Mutating a nanobody against glycerophosphoryl diester phosphodiesterase

The target is glycerophosphoryl diester phosphodiesterase from Corynebacterium: MQIIAHRGASGDFPELTMLAFEQAIEQGADAIECDIRLTRDGKVVCVHDPNISRVANGTAIVERSTYDELCSFNFGTAEQPQRPALLDELLELIKAHPTTDLYIETKHLTRWGRMIEEQAVMRLRYAGLIDDPRIHVISFFAPAMIRMREIAPQVDRIFLREESGPIYQRMISKWGNPSGLGLSLTHARLNPDLIAERDLPTYMWTVDEPEDIAWALDMGVDMLATNYPARAREVLAGKL

The starting nanobody, numbered sequentially along its chain, is: EVQLVESGGGLVQAGGSLRLSCVASGIIIRDYEMAWYRQPPGNERDWVATINFGRTYYADSVKGRFTVSRDNAKNTLYLQMNSLEPEDTATYYCWDDGFDIWGQGTLVTVSS

The predicted pose of the binder on its target:
């Protein structure tokens, strides 16, 4: 079971900062997960919500702000000021750590002309990582899976749709041919047979409690997203 | 196809309470991070509360007064707002991480 640091070591450090990403590696994560958005000036930034007010000391809309404007806010603590990470900075970290995988979740402007998948592909090409098997793209959005298959079919795709049934199973293969499927912890607890029945590797989120981490391991979960990578490592080692 | 519809807003006197609802369709909310934001008149949206798999988080300005919860059987997110103040006057929006979408909002007006 691969331990994926959800937004970095976000249980202990400010989410989606270079500090949280670096600490994920120090805590023994096998991979880092990030969420990406576009700024007004076209930077690919690691921010989960469309508005920064949950994680920063002020409010701004990511898509209406330049990266420099976002950096005028503090995304960390008063003692350890942080800025939102650029995808480029995270890609440099991944290159420096050849055993660490990266899971990139694309976020969308629902009907606007900027496609985050195209920008993510451009950053991957520029970094020399477009053919690297450690890079994965994840999304809940079927058009994103289809788009990624069209523009960069060599990049691994995980489709985070957890709905089940004959219609969705038929559509998944047509909608990007992903190598794995998402299933939340809550849905898996209610219907654990889905882990085995979907015939693809399971990406499970967000699994933080030691009992749930151990359960996910016993159920044959392949990819486990957690806010606490050190805790998950200890559970897998039998120390919790 | 995925929709979020907020309701339960209205006029309330200071010190009063309201419960907001966000009914989701086309998505099963039990498994997603969801949040409440608010937009005061003439201002931008500010984060209020987040729920993520049994964990809840609150802005300092509402901590202890507001409670976010969900009813998985009704596919509905709630915001219980107690001890309301005039500064809580805003349009309240729910947001869904899975599809990165907003509801249409529900107006809360707190009179002094």
């Amino acid at each position: 079971m691969q331990i994926i640091a959800h937004r970095g070591a976000s249980g202990d450090f400010p989410e989606l900062t270079m500090l949280a990403f670096e600490q994920a590696i120090e805590q023994g994560a096998d991979a880092i997960e990030c969420d990406i958005r576009l700024t007004r000036d076209g930077k690919v930034v690691c921010v989960h919500d469309p508005n920064i007010s949950r994680v920063a000391n002020g409010t701004a809309i990511v898509e209406r702000s330049t990266y420099d404007e976002l950096c005028s806010f503090n995304f960390g603590t008063a003692e350890q000021p942080q800025r939102p990470a650029l995808l480029d900075e995270l890609l440099e970290l991944i290159k420096a750590h050849p055993t660490t995988d990266l899971y990139i979740e694309t976020k969308h402007l629902t009907r606007w002309g900027r496609m985050i998948e195209e920008q993510a592909v451009m950053r991957l090409r520029y970094a020399g990582l477009i053919d690297d098997p450690r890079i994965h793209v994840i999304s809940f959005f079927a058009p994103a899976m289809i788009r990624m298959r069209e523009i960069a079919p060599q990049v691994d795709r995980i489709f985070l749709r957890e709905e089940s049934g004959p219609i969705y199973q038929r559509m998944i293969s047509k909608w990007g041919n992903p190598s794995g499927l998402g299933l939340s912890l809550t849905h898996a607890r209610l219907n654990p047979d889905l882990i085995a029945e979907r015939d693809l590797p399971t990406y499970m989120w967000t699994v933080d409690e030691p009992e749930d981490i151990a359960w996910a391991l016993d159920m044959g979960v392949d990819m486990l997203a957690t806010n606490y990578p050190a805790r998950a490592r200890e559970v897998l080692a039998g120390k919790l | 196809e995925v929709q979020l519809v907020e309701s339960g807003g209205g006029l309330v006197q200071a010190g009063g309470s309201l419960r907001l609802s966000c009914v989701a369709s086309g998505i099963i909310i039990r498994d997603y991070e969801m949040a409440w934001y608010r937009q005061p008149p003439g201002n931008e949206r500010d984060w209020v509360a987040t729920i993520n798999f049994g964990r809840t988080y609150y802005a300092d300005s509402v901590k202890g007064r507001f409670t976010v919860s969900r009813d998985n059987a009704k596919n509905t997110l709630y915001l219980q707002m107690n001890s309301l103040e005039p500064e809580d006057t805003a349009t309240y929006y729910c947001w869904d991480d899975g599809f990165d979408i907003w509801g249409q909002g529900t107006l809360v007006t707190v009179s002094s």

Nothing here is measured in a laboratory: every structure and outcome is a computed prediction.

The first design changes binder aspartate 31 to arginine in CDR1 and aspartate 97 to asparagine in CDR3. The modelled complex appears far less stable than the starting one and has no reliable pose. Originally, Asp31 hydrogen-bonds to target Ser184, and Asp97 forms a salt bridge with target Lys107. Removing either carboxylate could be responsible.

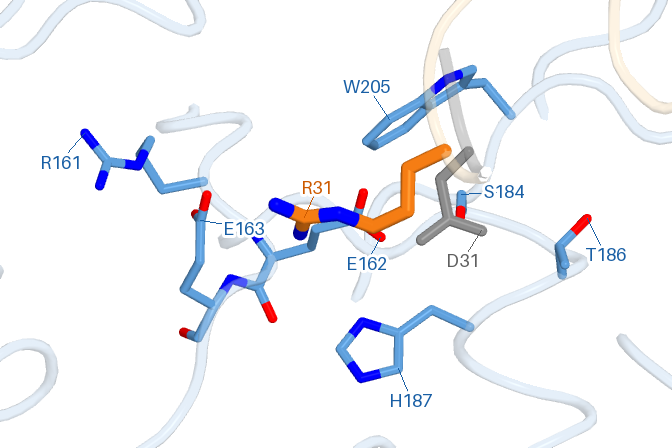
Aspartate 31 to arginine, overlaid on the parent pose near target Glu162 and Ser184, with the old side chain gray, the new orange and target residues blue. These views use one predicted model apiece and draw its polar contacts as dashes; the text counts only contacts that most of the models share.

Predicted affinity for the arginine 30 to asparagine variant goes down sharply. In CDR1, Arg30 lies against target Thr186 and His187 and hydrogen-bonds to the latter. Asparagine may be too short to do likewise, although its placement is uncertain.

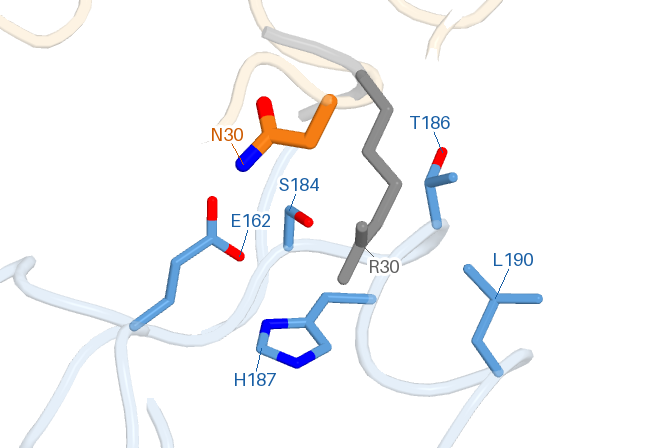
Arginine 30 to asparagine, overlaid on the parent pose near target Thr186 and His187.

Against the starting sequence, the arginine 55 to lysine variant wins on predicted affinity and becomes the parent sequence. This CDR2 position keeps its salt bridge to target Glu209 but no longer crowds the like charge of target Arg231. Reduced repulsion plausibly outweighs the loss of binder Arg30's hydrogen bond.

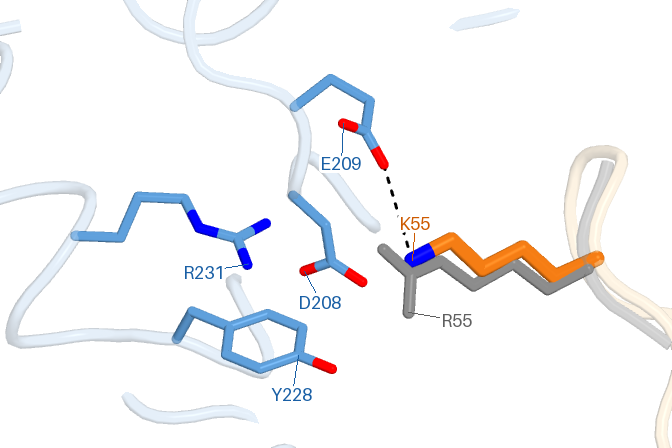
Arginine 55 to lysine, with target Asp208, Glu209 and Arg231.

Changing CDR1 tyrosine 32 to tryptophan and lysine 55 back to arginine makes for a far worse predicted binder. Trp32 retains tyrosine's contact with target Phe140 and adds target Glu162, while Arg55 only grazes target Glu209. The reversion probably contributes, but the larger ring may also shift the fit.

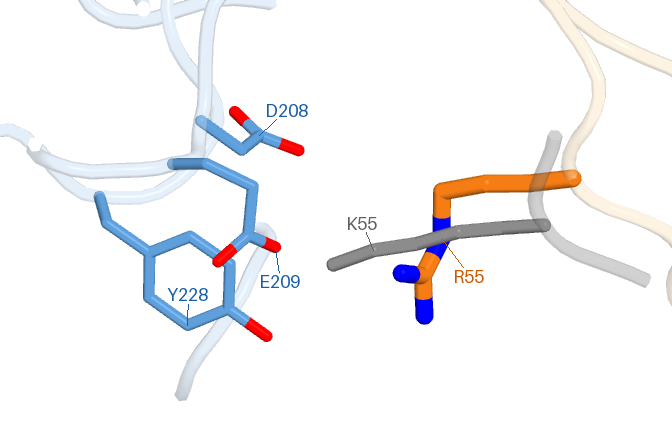
Lysine 55 to arginine, with target Asp208 and Glu209.

If tyrosine 32 is changed to aspartate, the parent sequence is expected to remain much the better binder. Packing against target Phe140 disappears, and neighbouring binder residues Arg30 and Asp31 also lose contacts. A small, charged group seems a poor substitute for a ring here.

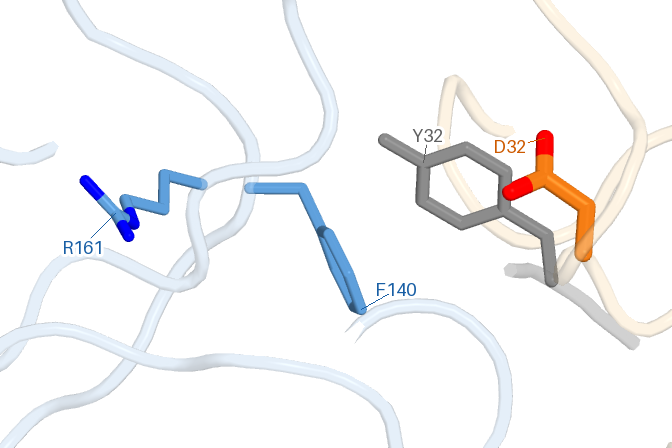
Tyrosine 32 to aspartate, with target Phe140 and Arg161.

Once phenylalanine 53 is mutated to tyrosine in CDR2, predicted binding is about as tight as before, and the parent sequence stays. Both rings merely brush target Thr186 and Thr206, so the added hydroxyl apparently finds little to do.

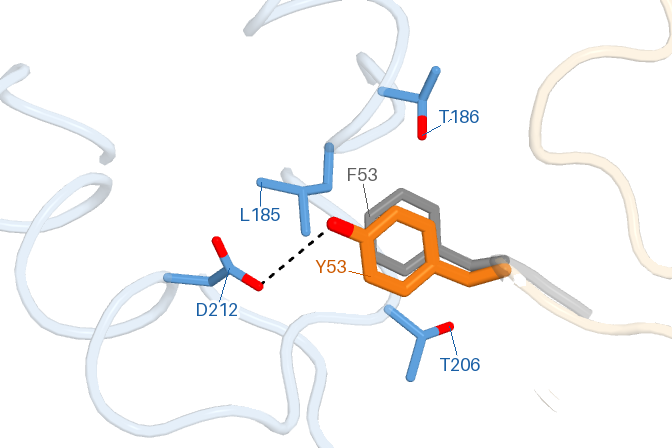
Phenylalanine 53 to tyrosine, with target Thr186 and Thr206.

With binder aspartate 31 changed to glycine and CDR3 tryptophan 95 to leucine, the modelled complex appears far less stable than the parent's, and its pose is uncertain. Glycine has no side chain to offer target Ser184, and leucine is smaller than the ring that covers target His48, Asp49 and Pro50. Either loss could matter.

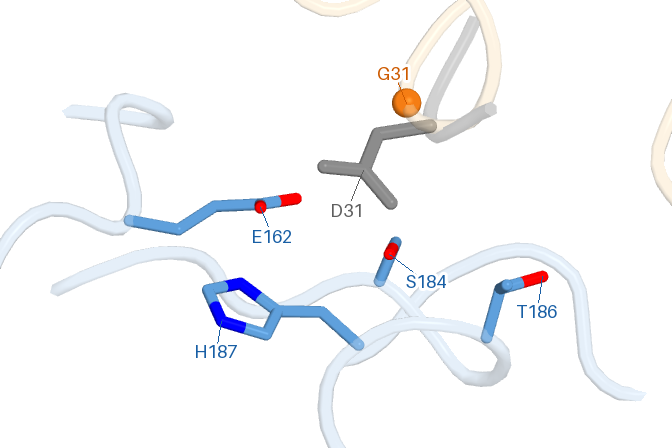
Aspartate 31 to glycine, overlaid on the parent pose near target Glu162 and Ser184.

Predicted affinity for the design combining lysine 55 to asparagine with aspartate 97 to leucine drops steeply. No dependable pose emerges. The mutations remove the charges that pair with target Glu209 and Lys107, respectively, but their effects cannot be separated.

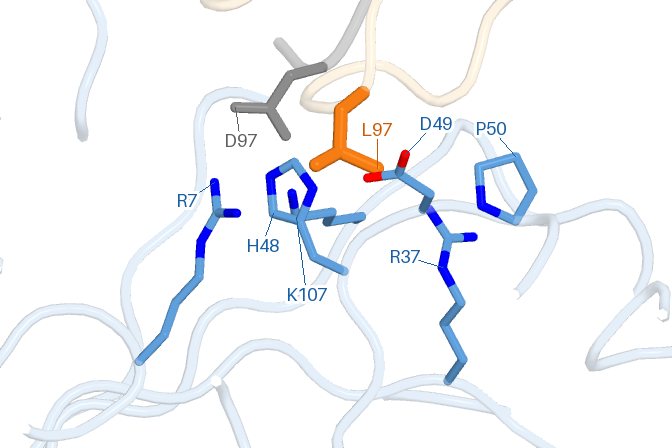
Aspartate 97 to leucine, overlaid on the parent pose near target His48 and Lys107.

Against the parent sequence, the glutamate 33 to tyrosine variant loses heavily on predicted affinity and cannot be placed with confidence. In CDR1, Glu33 forms a salt bridge with target Arg7, which a bulky, neutral ring cannot reproduce. That pairing seems worth any repulsion from nearby target Asp49.

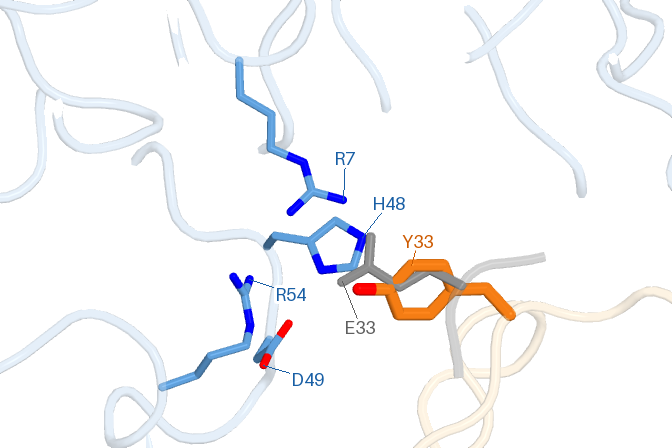
Glutamate 33 to tyrosine, with target Arg7 and Asp49.

Mutating glutamate 33 to aspartate and aspartate 97 to glutamine makes for a much worse predicted binder, with unresolved contacts. The first mutation shortens the reach toward target Arg7, and the second removes the charge facing target Lys107. Reach, charge or both may be at fault.

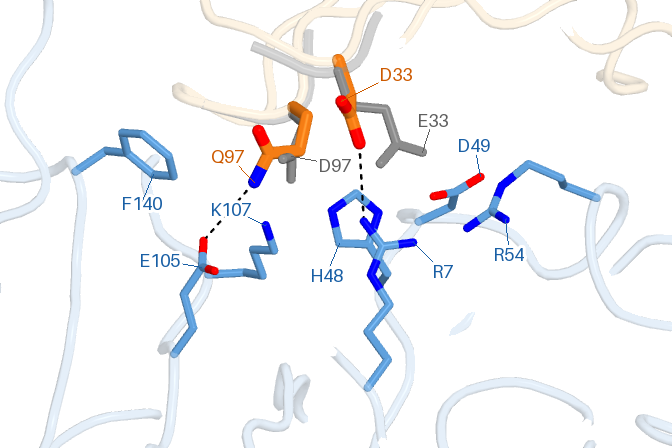
Glutamate 33 to aspartate and aspartate 97 to glutamine, with target Arg7, His48 and Lys107.

If threonine 50 is changed to isoleucine in CDR2, the parent sequence is predicted to be the better binder by far. Thr50 only skims target Arg54, and the variant has no trustworthy pose, so the contacts do not explain this result.

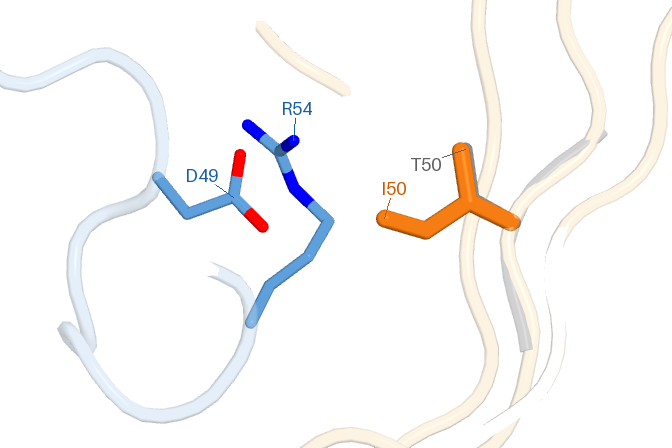
Threonine 50 to isoleucine, overlaid on the parent pose near target Asp49 and Arg54.

Once tyrosine 32 is mutated to histidine, the nanobody becomes a tighter predicted binder, and His32 joins Lys55 in the parent sequence. The smaller ring still rests on target Phe140. Binder Phe99 gains contact with target Glu162 as binder Asp31 loses it, and binder Ile101 meets target Leu109. A compact ring may let CDR3 settle closer.

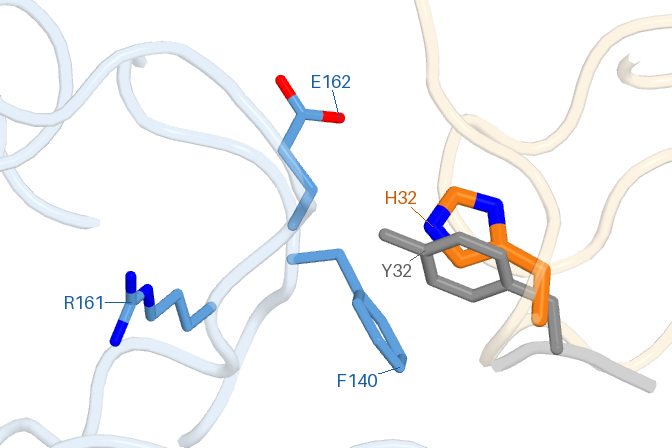
Tyrosine 32 to histidine, with target Phe140, Arg161 and Glu162.

Carrying glycine 98 to proline and phenylalanine 99 to tyrosine in CDR3, the modelled complex appears more stable than the parent's, and both mutations are kept. Pro98 presses against target Phe140, which glycine hardly reaches, and may stiffen the loop. Tyr99 keeps the packing against target Phe141 and Glu162, gives up target Leu109, and adds a hydrogen bond to Glu162. Binder Ile28 also gains a backbone hydrogen bond with target Ser164. Neither mutation can be credited alone.

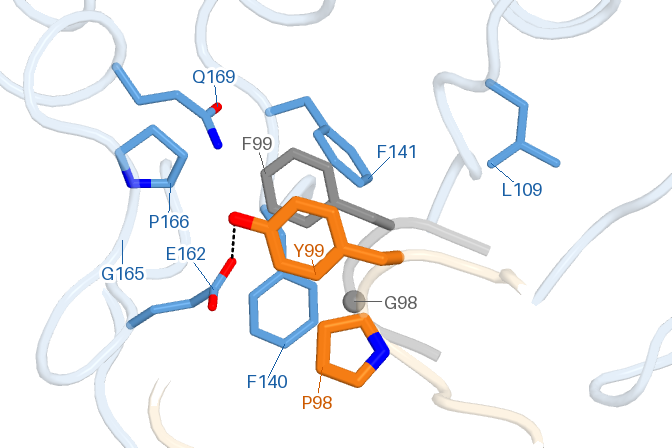
Glycine 98 to proline and phenylalanine 99 to tyrosine, with target Phe140, Phe141 and Glu162.

Predicted affinity for the tryptophan 95 to asparagine variant falls greatly, leaving no reliable pose. A small amide probably cannot replace the broad ring lying across target His48, Asp49 and Pro50. This also fits the earlier design containing Leu95.

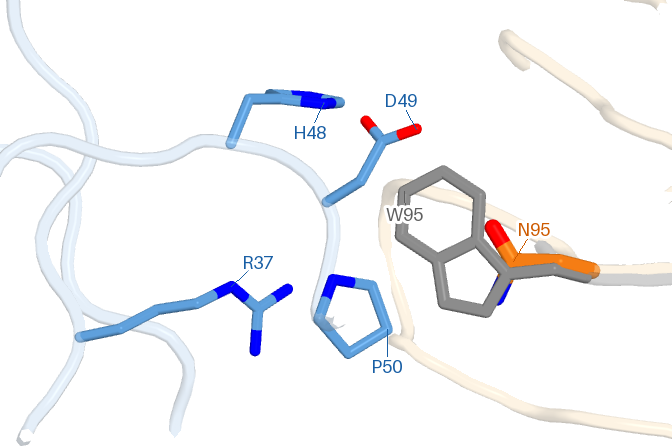
Tryptophan 95 to asparagine, overlaid on the parent pose near target His48, Asp49 and Pro50.

Against the parent sequence, the CDR3 design with proline 98 to leucine and aspartate 100 to isoleucine loses badly on predicted affinity. Its pose is uncertain. It gives up both the rigid ring against target Phe140 and the carboxylate that pairs with target Arg37, and either could account for the drop.

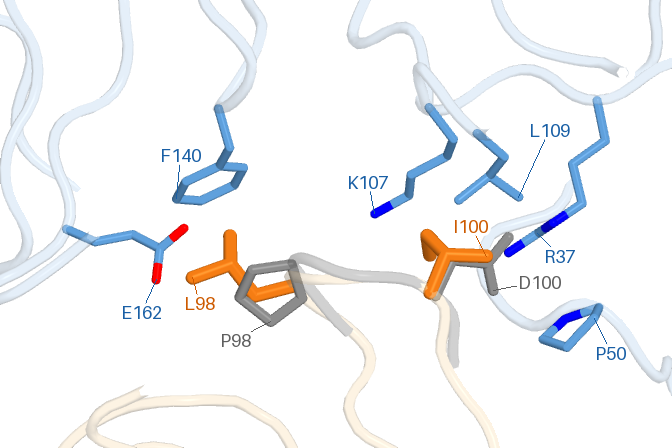
Proline 98 to leucine and aspartate 100 to isoleucine, overlaid on the parent pose near target Arg37 and Phe140.

Changing tyrosine 99 to valine makes for a worse predicted binder. Valine still touches target Phe141 but loses the packing and hydrogen bond with target Glu162, and binder Ile28 parts from target Ser164. Tyrosine's reach and hydroxyl probably suit this partly polar site better.

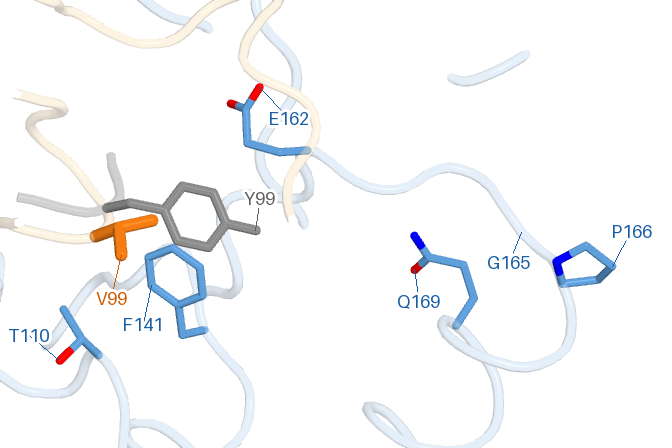
Tyrosine 99 to valine, with target Phe141 and Glu162.

The best design, predicted to bind far better than the start and with a confidently modelled interface, carries His32, Lys55, Pro98 and Tyr99: EVQLVESGGGLVQAGGSLRLSCVASGIIIRDHEMAWYRQPPGNERDWVATINFGKTYYADSVKGRFTVSRDNAKNTLYLQMNSLEPEDTATYYCWDDPYDIWGQGTLVTVSS

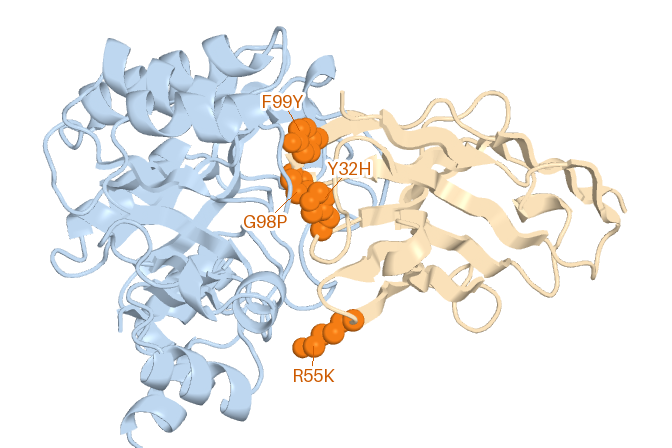
The final complex, with the target pale blue, the binder pale orange and the mutated side chains as orange spheres.

For this target, the predictions favor complementary charges at well-defined positions. Binder Glu33, Asp97 and Asp100 pair with target Arg7, Lys107 and Arg37, respectively, although only Glu33 is tested alone. Positive side chains suit binder positions 30 and 55: in the final model, Arg30 pairs with target Glu163, and Lys55, preferred over arginine, with target Asp208 and Glu209. The untested framework residues Tyr37 and Arg45 to Trp47 add hydrogen bonds along the target loop from Asp49 to Thr59.

The predictions also favor rings of the appropriate size on the binder: a broad tryptophan at 95, a compact histidine at 32, which hydrogen-bonds to target Glu162 in the final model, and proline with tyrosine at 98 and 99 against target Phe140, Phe141 and Glu162. They argue against neutralizing the salt bridges, shortening binder residues 30, 95 or 99, and placing aspartate at 32 or isoleucine at 50.